Nanobody design against a glyoxalase-like domain from Actinomycetota

The site on this glyoxalase-like domain-containing protein poses a problem of mixed chemistry. Its helices offer nonpolar surface, much of it from small alanine side chains, while the neighbouring loops and strands present carboxylates, hydroxyls and backbone groups. A binder has to cover the first without depriving the second of hydrogen-bond partners. The binder here is a 113-residue nanobody (VHH). Every structure and every change in binding described below comes from computation, not measurement.

Target sequence: MTISIYATSFDAADAATLAAFWAAALGRDMNPGATPESASLPATDVDQPILFHGVPEAKTVKNRLHLDLITKDFDIDLARLLSLGATKLASFPAWTTLADPEGNEFDLIRG

Starting nanobody: QVQLVESGGGLVQPGRSLRLSCAASGYNIRFALLAWYRQAPGKQRELVASINALGDTRYADSVKGRFTISRDNGKNTVYLQMNSLKPEDTAVYYCNVRGRDYWGQGTQVTVSS

In silico complex, binder last:
Amino acid sequence: MTISIYATSFDAADAATLAAFWAAALGRDMNPGATPESASLPATDVDQPILFHGVPEAKTVKNRLHLDLITKDFDIDLARLLSLGATKLASFPAWTTLADPEGNEFDLIRG
Amino acid sequence: QVQLVESGGGLVQPGRSLRLSCAASGYNIRFALLAWYRQAPGKQRELVASINALGDTRYADSVKGRFTISRDNGKNTVYLQMNSLKPEDTAVYYCNVRGRDYWGQGTQVTVSS
């Protein structure tokens, strides 16, 4: 069997803008040539590519799939993500649920 | 506790200019797709202009060449410069973060002689 997960893909109202958020949030580069229709973060040694596709459809309900981010510097990284334009949705002892600038839910987990 | 507050509307004669402002609080606009919409009485709300984090802009055909959207991330504010105003531009103008349900209360623009 040769199937593997290649990447995570986001549908976005503006691919370049959302990619710029995730690049800043993760401390990763963006590939050149980002547009509202298409953008990407290249793979790193430890993380797969993240792809962004511009779509006409708006998000209307909670996503049924989300990223889980882990950090050893929780308070610092939470404050930083909020300063980049994430919003806090809920807090729990071991993680906080956030939304990205387009409202996609994700978790920041205490490492 | 996200708030968007529009200002700068008013009553003006055709051919004149107005500059709308939308100040955001509780939400940092640095990586947001920002938009202005307008709604005339009895009409559907329509997209007027948008600007992305890279400065790329899009405009409705009815306002191209007359309206300019801009952003000042340092002031957490988005603007709409409206030149050569026409009676057809009469509406309540709203700012919005595209992809989020963040709307202001609107500012009235009335273009009448």
């Amino acid at each position: 069997m040769t199937i593997s997960i290649y990447a995570t893909s986001f549908d976005a109202a503006d691919a370049a803008t959302l990619a710029a958020f995730w690049a800043a949030a993760l401390g990763r580069d963006m590939n050149p040539g980002a547009t509202p229709e298409s953008a990407s973060l290249p793979a790193t040694d430890v993380d797969q590519p993240i792809l962004f596709h511009g779509v006409p459809e708006a998000k209307t309900v909670k996503n049924r799939l989300h990223l889980d981010l882990i950090t050893k510097d929780f308070d610092i990284d939470l404050a930083r993500l909020l300063s980049l334009g994430a919003t806090k949705l809920a807090s729990f002892p071991a993680w906080t649920t956030l939304a990205d600038p387009e409202g996609n839910e994700f978790d920041l987990i205490r490492g | 506790q996200v708030q968007l507050v529009e200002s700068g509307g008013g009553l003006v004669q055709p051919g004149r200019s107005l500059r709308l402002s939308c100040a955001a609080s509780g939400y940092n606009i640095r990586f947001a797709l920002l938009a202005w919409y307008r709604q005339a009485p009895g009409k559907q709300r329509e997209l007027v202009a948008s600007i992305n984090a890279l400065g790329d802009t899009r405009y409705a055909d009815s306002v191209k060449g007359r309206f300019t959207i801009s952003r000042d991330n340092g002031k957490n504010t988005v603007y709409l410069q409206m030149n050569s105003l026409k009676p057809e531009d009469t509406a309540v103008y709203y700012c919005n973060v595209r992809g989020r349900d963040y709307w202001g209360q609107g500012t009235q623009v009335t273009v009448s002689s």

Residues are numbered sequentially along each chain, not by an antibody scheme. Replacements are always in the nanobody, and each variant is built on and compared with the current lead, initially the starting design.

The first variant is Y27W+R100K. Tyr27 in CDR1 rests on target Thr87 and hydrogen-bonds to the backbone of target Pro101. Arg100 in CDR3 hydrogen-bonds to the target's Thr87 and Asp100 backbone, and lies along its Pro101, Glu102 and Gly103. Predicted binding is reduced. No reliable complex emerges, so new contacts cannot be read. The indole may be too bulky, or lysine may keep the charge without replacing the flat, multi-donor guanidinium group.

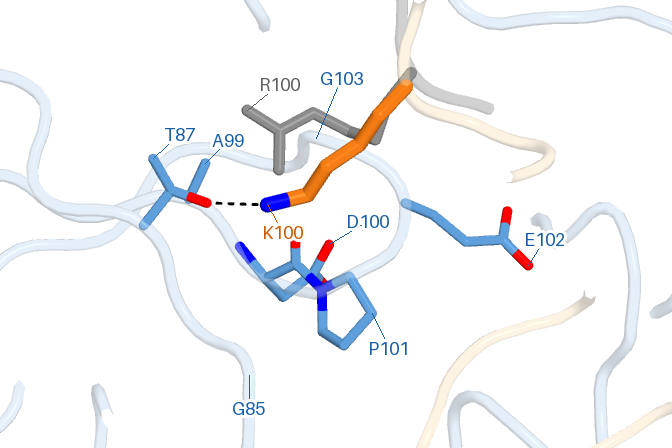
R100K near target Thr87 and Asp100 to Gly103, with the old side chain in gray, the new one in orange and target residues in blue. Throughout, dashed lines are the polar contacts of just the one model drawn; the text goes by what most predictions agree on, which may be fewer bonds.

In R30K+L54N, the outgoing residues are CDR1 Arg30, which only grazes target Leu84, and CDR2 Leu54, which sits against target Ala16. This variant comes out far behind in the prediction, with its placement uncertain. The first exchange is conservative, so the likelier cost is putting a polar amide against an alanine methyl group.

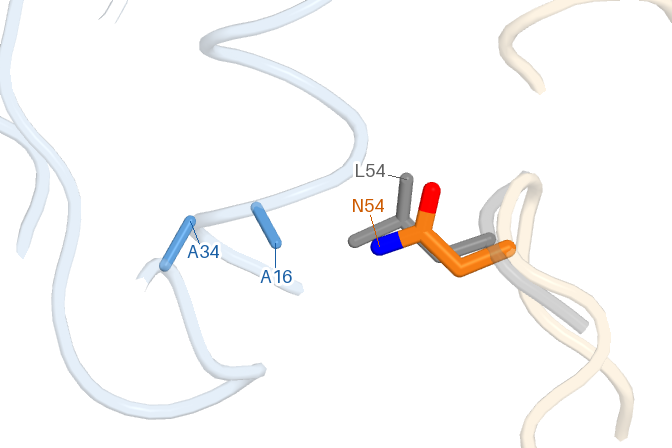
L54N beside target Ala16 and Ala34.

L54N+R100V replaces the leucine on target Ala16 again, along with the arginine that bonds to target Thr87 and Asp100. Predicted binding is greatly reduced, and the docking is again unresolved. Valine cannot make arginine's side-chain hydrogen bonds, and a second large drop with Asn54 adds to the suspicion that this position needs a nonpolar group.

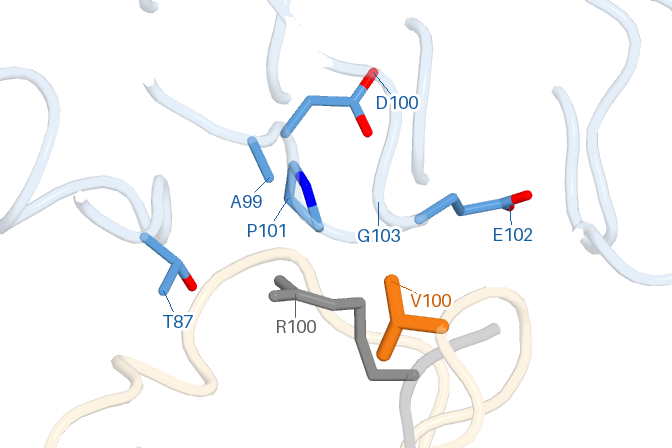
R100V with target Thr87 and the stretch from Ala99 to Gly103.

Y27D+N28G alters adjacent CDR1 residues: the tyrosine on target Thr87, and Asn28, which touches target Ser83 and hydrogen-bonds to its backbone. The prediction puts it far behind, without a dependable binding mode. Removing both the ring and the amide probably leaves little to hold this edge of the interface.

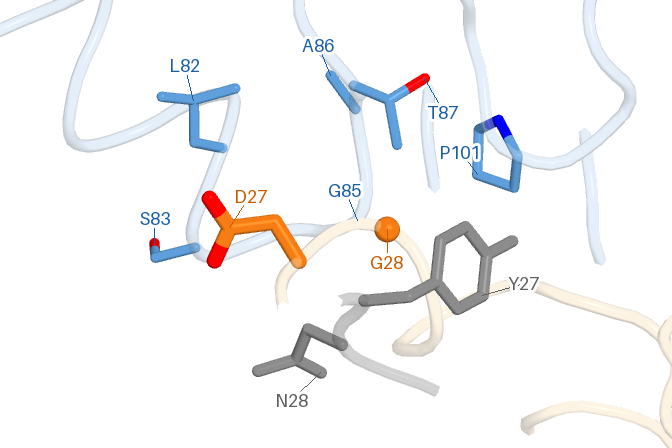
Y27D+N28G near target Ser83, Thr87 and Pro101, with the variant overlaid on the earlier design's pose.

N52P+R58K lies in CDR2, where Asn52 contacts and hydrogen-bonds to target Asp14, and Arg58 forms a salt bridge with target Glu37. Predicted binding is reduced, and the model does not settle on an interface. Proline has no hydrogen-bond donor and constrains the backbone, while the shorter lysine may reach the glutamate less well.

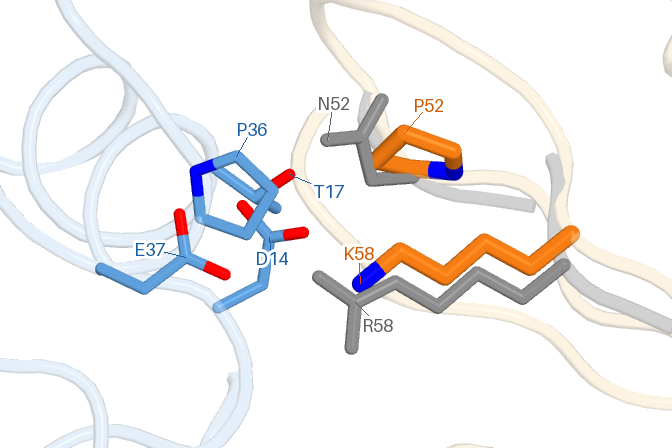
N52P+R58K with target Asp14, Thr17, Pro36 and Glu37.

Y27K+R100V changes the tyrosine and arginine that both meet target Thr87 and Pro101. It comes out behind in the prediction, with no trustworthy geometry to inspect. A flexible cation and a short aliphatic group plausibly make poor substitutes for a ring and a long hydrogen-bond donor.

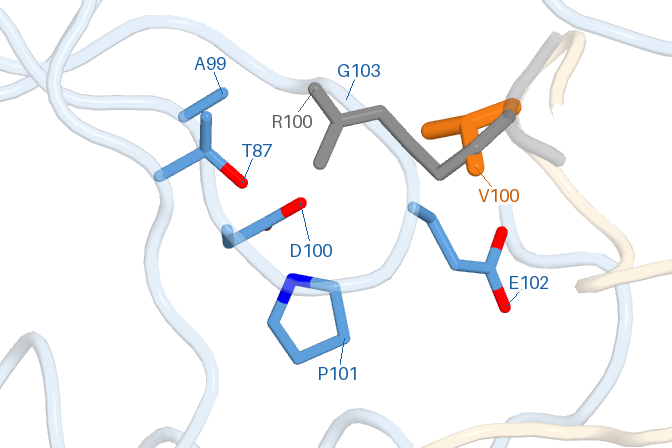
R100V alongside target Thr87, Asp100, Pro101 and Glu102.

F31Y+L33I returns to CDR1. Phe31 nestles among the target's helical residues Ala20, Phe21, Ala24 and Leu84, and Leu33 lies against target Ala13 and Asp14. Modest as the replacements look, predicted binding is greatly reduced and no convincing complex forms. Tyrosine may force a hydroxyl into a nonpolar pocket, although isoleucine's branch next to the backbone could also interfere.

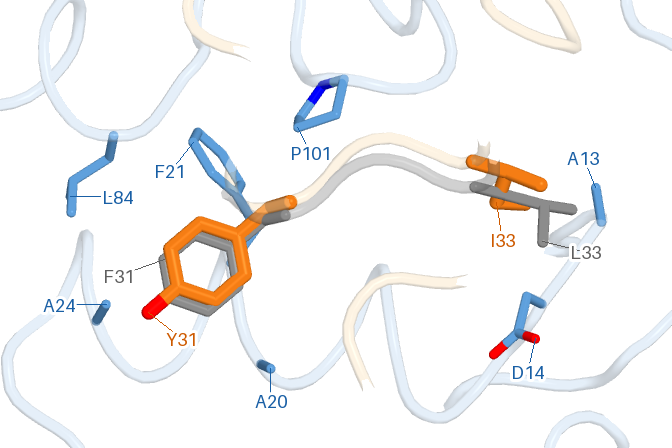
F31Y+L33I with target Ala13, Asp14, Ala20, Phe21, Ala24 and Leu84.

L33V+N52D replaces the leucine touching target Ala13 and Asp14, and the asparagine bonded to that same aspartate. The variant falls far behind in the prediction, and its position on the target is unclear. Asp52 would swap a donor for a negative charge beside a carboxylate, a likely source of repulsion, though valine may contribute too.

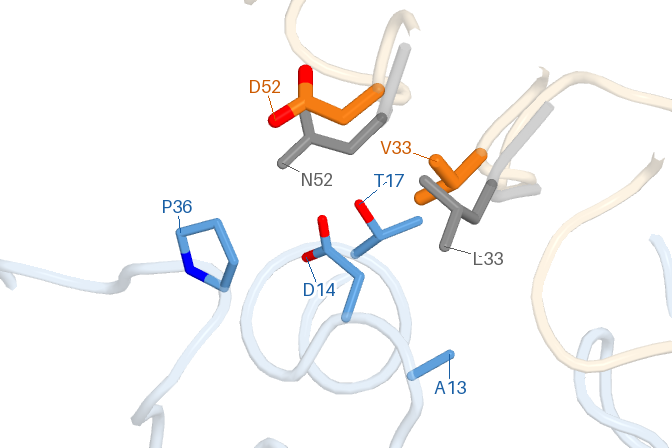
L33V+N52D near target Ala13, Asp14 and Thr17.

L33S+L54F exchanges the leucine at target Ala13 and Asp14 and the leucine at target Ala16. Predicted binding is greatly improved, and this variant becomes the current lead. Ser33 keeps contact with Asp14 but gives up Ala13, while Phe54 spans both Ala16 and Ala20. Binder Tyr27 also gains packing against target Pro101. The phenyl ring probably covers the alanine-rich helix more fully, and a small polar residue may suit the aspartate better than leucine does. Their shares of the gain cannot be separated.

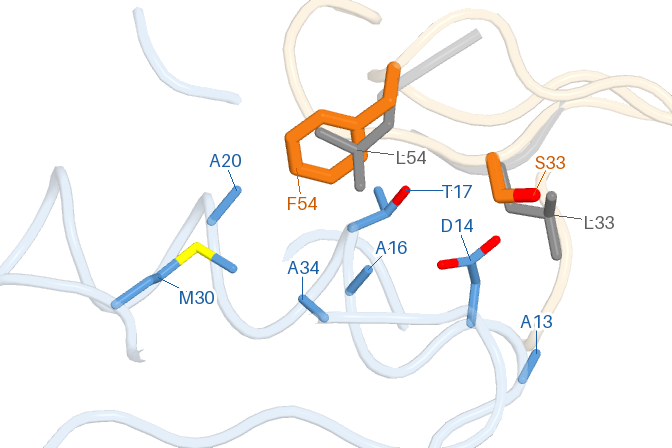
L33S+L54F with target Ala13, Asp14, Ala16 and Ala20.

A32S+Y102L involves CDR1 Ala32, which brushes target Thr17, and CDR3 Tyr102, which has no lasting contact with the target. It comes out ahead in the prediction, and both replacements are carried forward. Ser32 lightly touches target Thr17 and Pro101, and Leu102 still makes no consistent contact. These small differences do not explain the gain.

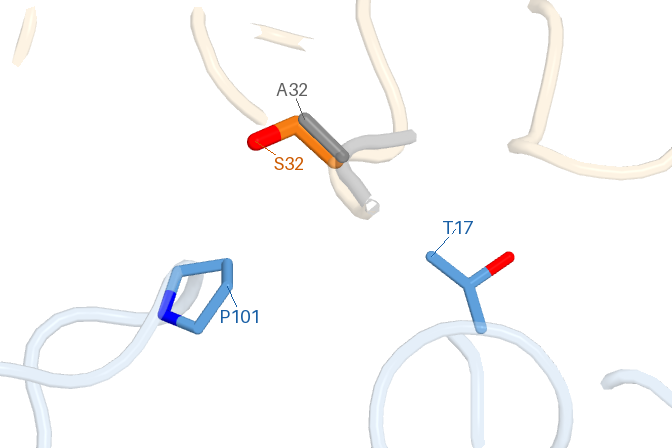
A32S near target Thr17 and Pro101.

F31R+G99V replaces the phenylalanine in the target's helical pocket and CDR3 Gly99, whose backbone hydrogen-bonds to that of target Lys59. Predicted binding is sharply reduced, leaving no credible docked structure. Arginine would bring a charge into nonpolar surroundings, and valine may crowd the close approach of the two backbones.

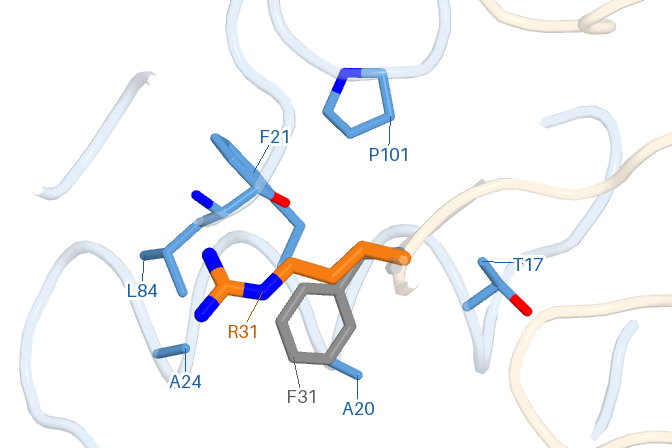
F31R among target Ala20, Phe21, Ala24 and Leu84, with the variant superimposed on the earlier design's pose.

Y27F+R30I acts on the tyrosine at target Thr87 and Pro101, and the arginine that skims target Leu84. Predicted binding is improved, making this the current lead. Phe27 stays on Thr87 without the hydrogen bond to Pro101, and Ile30 now sits firmly against Leu84. The tyrosine hydroxyl therefore seems dispensable here. Matching an aliphatic side chain to the target's leucine is a plausible source of the gain, though neither replacement is tested alone.

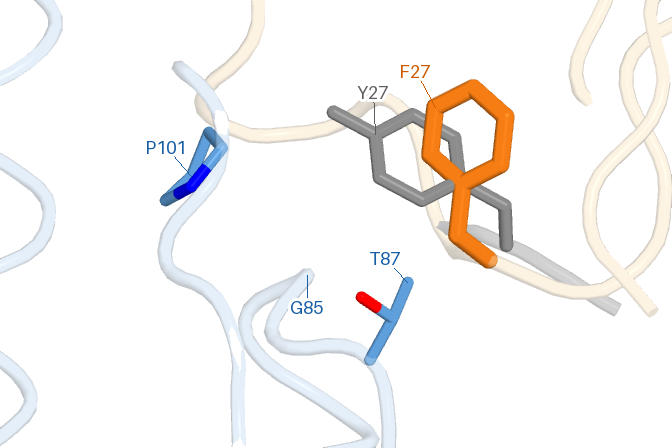
Y27F with target Gly85, Thr87 and Pro101.

F27H+R100I replaces the phenyl ring on target Thr87 and the arginine that, in this lead, hydrogen-bonds to Thr87 and runs along target Glu102 and Gly103. The prediction places it behind. His27 hydrogen-bonds to the backbone of target Gly85 and touches Gly85, Thr87 and Pro101, whereas Ile100 retains only Glu102. Histidine's added contacts may fail to repay the loss of arginine's hydrogen bond and reach.

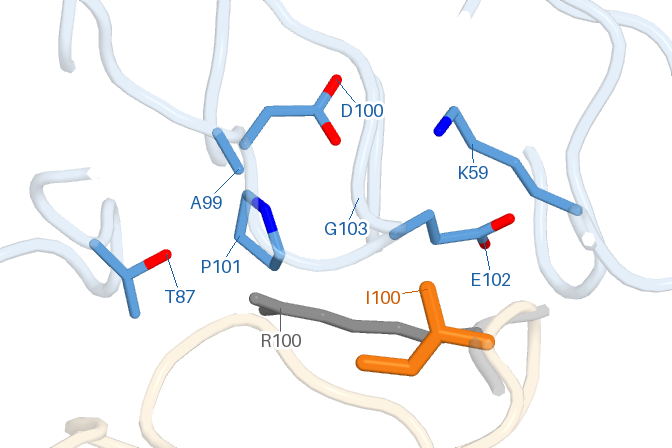
R100I near target Thr87, Glu102 and Gly103.

F31Q+N52R changes the phenylalanine held by target Ala20, Phe21, Ala24 and Leu84, and the asparagine bonded to target Asp14. Predicted binding is much reduced, and the orientation of the nanobody is uncertain. Glutamine is probably too polar for the pocket. Arginine complements aspartate in charge, but may be too long for the space asparagine occupies.

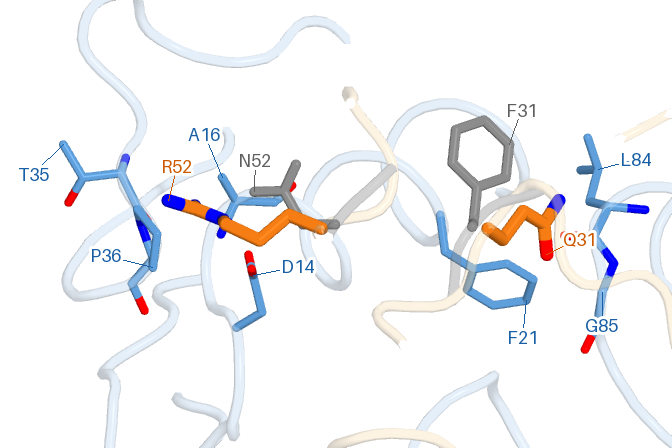
F31Q+N52R near target Asp14, Phe21 and Leu84, with the variant placed on the earlier design's pose.

F31V+F54W resizes the pocket phenylalanine and the one covering target Ala16 and Ala20. It comes out far behind in the prediction, with no well-defined complex. Both side chains remain hydrophobic, which suggests that shape also matters: valine may underfill the pocket, or tryptophan may fit the helix poorly.

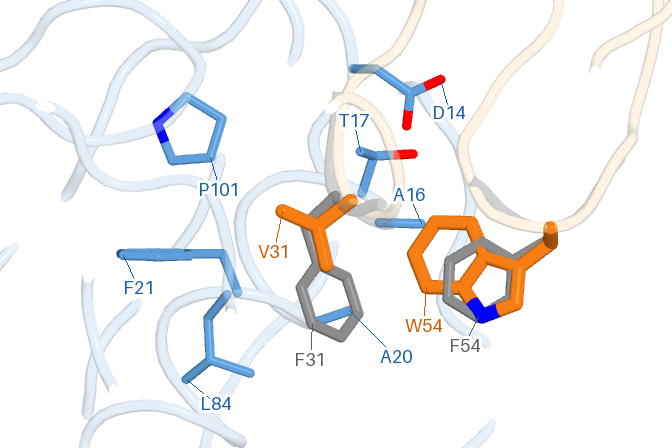
F31V+F54W with target Ala16, Ala20, Phe21 and Leu84, the variant shown in the earlier design's pose.

F54D+G99E replaces the ring over target Ala16 and Ala20 and the glycine paired with the backbone of target Lys59. Predicted binding is greatly reduced, and no placement can be trusted. Aspartate offers the alanines little nonpolar surface, while glutamate adds bulk and negative charge to an interface already lined with acidic target residues.

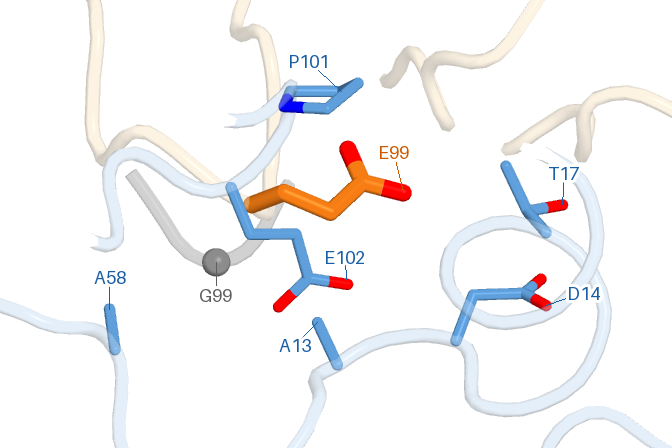
G99E near target Ala13, Asp14, Ala58 and Glu102, with the variant overlaid on the earlier design's pose.

I30S+F54L shrinks the isoleucine on target Leu84 and the phenylalanine on target Ala16 and Ala20. This variant trails far behind in the prediction. Ser30 makes no persistent contact, Leu54 only grazes Ala16, and binder Arg98 loses its contact with target Ala13. Lost nonpolar coverage on both helices is the likely cause, consistent with Ile30 and Phe54 contributing to the earlier gains.

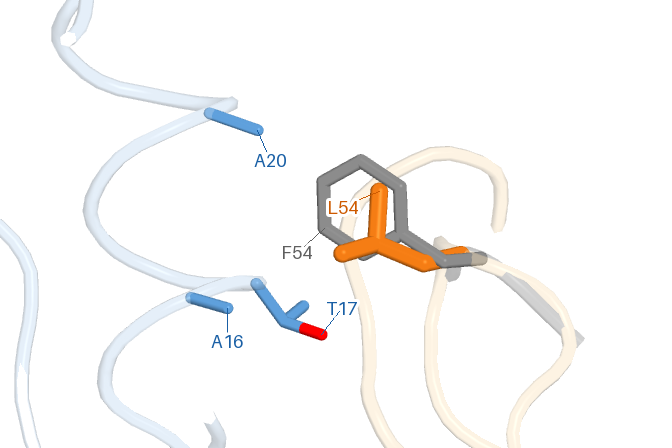
F54L with target Ala16, Thr17 and Ala20.

The best design overall carries Y27F+R30I+A32S+L33S+L54F+Y102L. Its predicted binding is greatly improved over the start, and its interface is modelled with confidence.

Final nanobody: QVQLVESGGGLVQPGRSLRLSCAASGFNIIFSSLAWYRQAPGKQRELVASINAFGDTRYADSVKGRFTISRDNGKNTVYLQMNSLKPEDTAVYYCNVRGRDLWGQGTQVTVSS

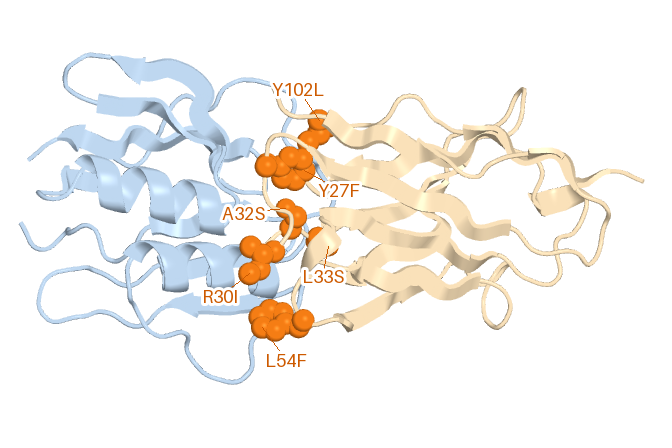
The whole final complex, with the target in pale blue, the binder in pale orange and side chains that differ from the start as orange spheres.

The predictions favor a binder that covers the target's helices with well-fitted nonpolar side chains: Phe31 among target Ala20, Phe21, Ala24 and Leu84, Phe54 across Ala16 and Ala20, and Ile30 on Leu84. Beside these, binder Phe27 and framework Val2 rest on target Thr87, and binder Arg98 touches target Ala13.

Around that core, the favored design has Asn52 and a small Ser33 at target Asp14, Asn28 bonded to the backbone of target Ser83, Arg58 paired with target Glu37, and Arg100 bonded to target Thr87. The binder's backbone supplies further hydrogen bonds, from Ala53 to target Thr17 and from Gly99 to target Lys59.

Since every variant pairs its replacements, the cautions for single positions are inferences. The predictions argue against polar, charged or smaller residues at binder position 31, against polar residues or a different size at 54, and against a carboxylate facing target Asp14. They also disfavor adding a side chain at binder position 99 or giving up the arginine at 100.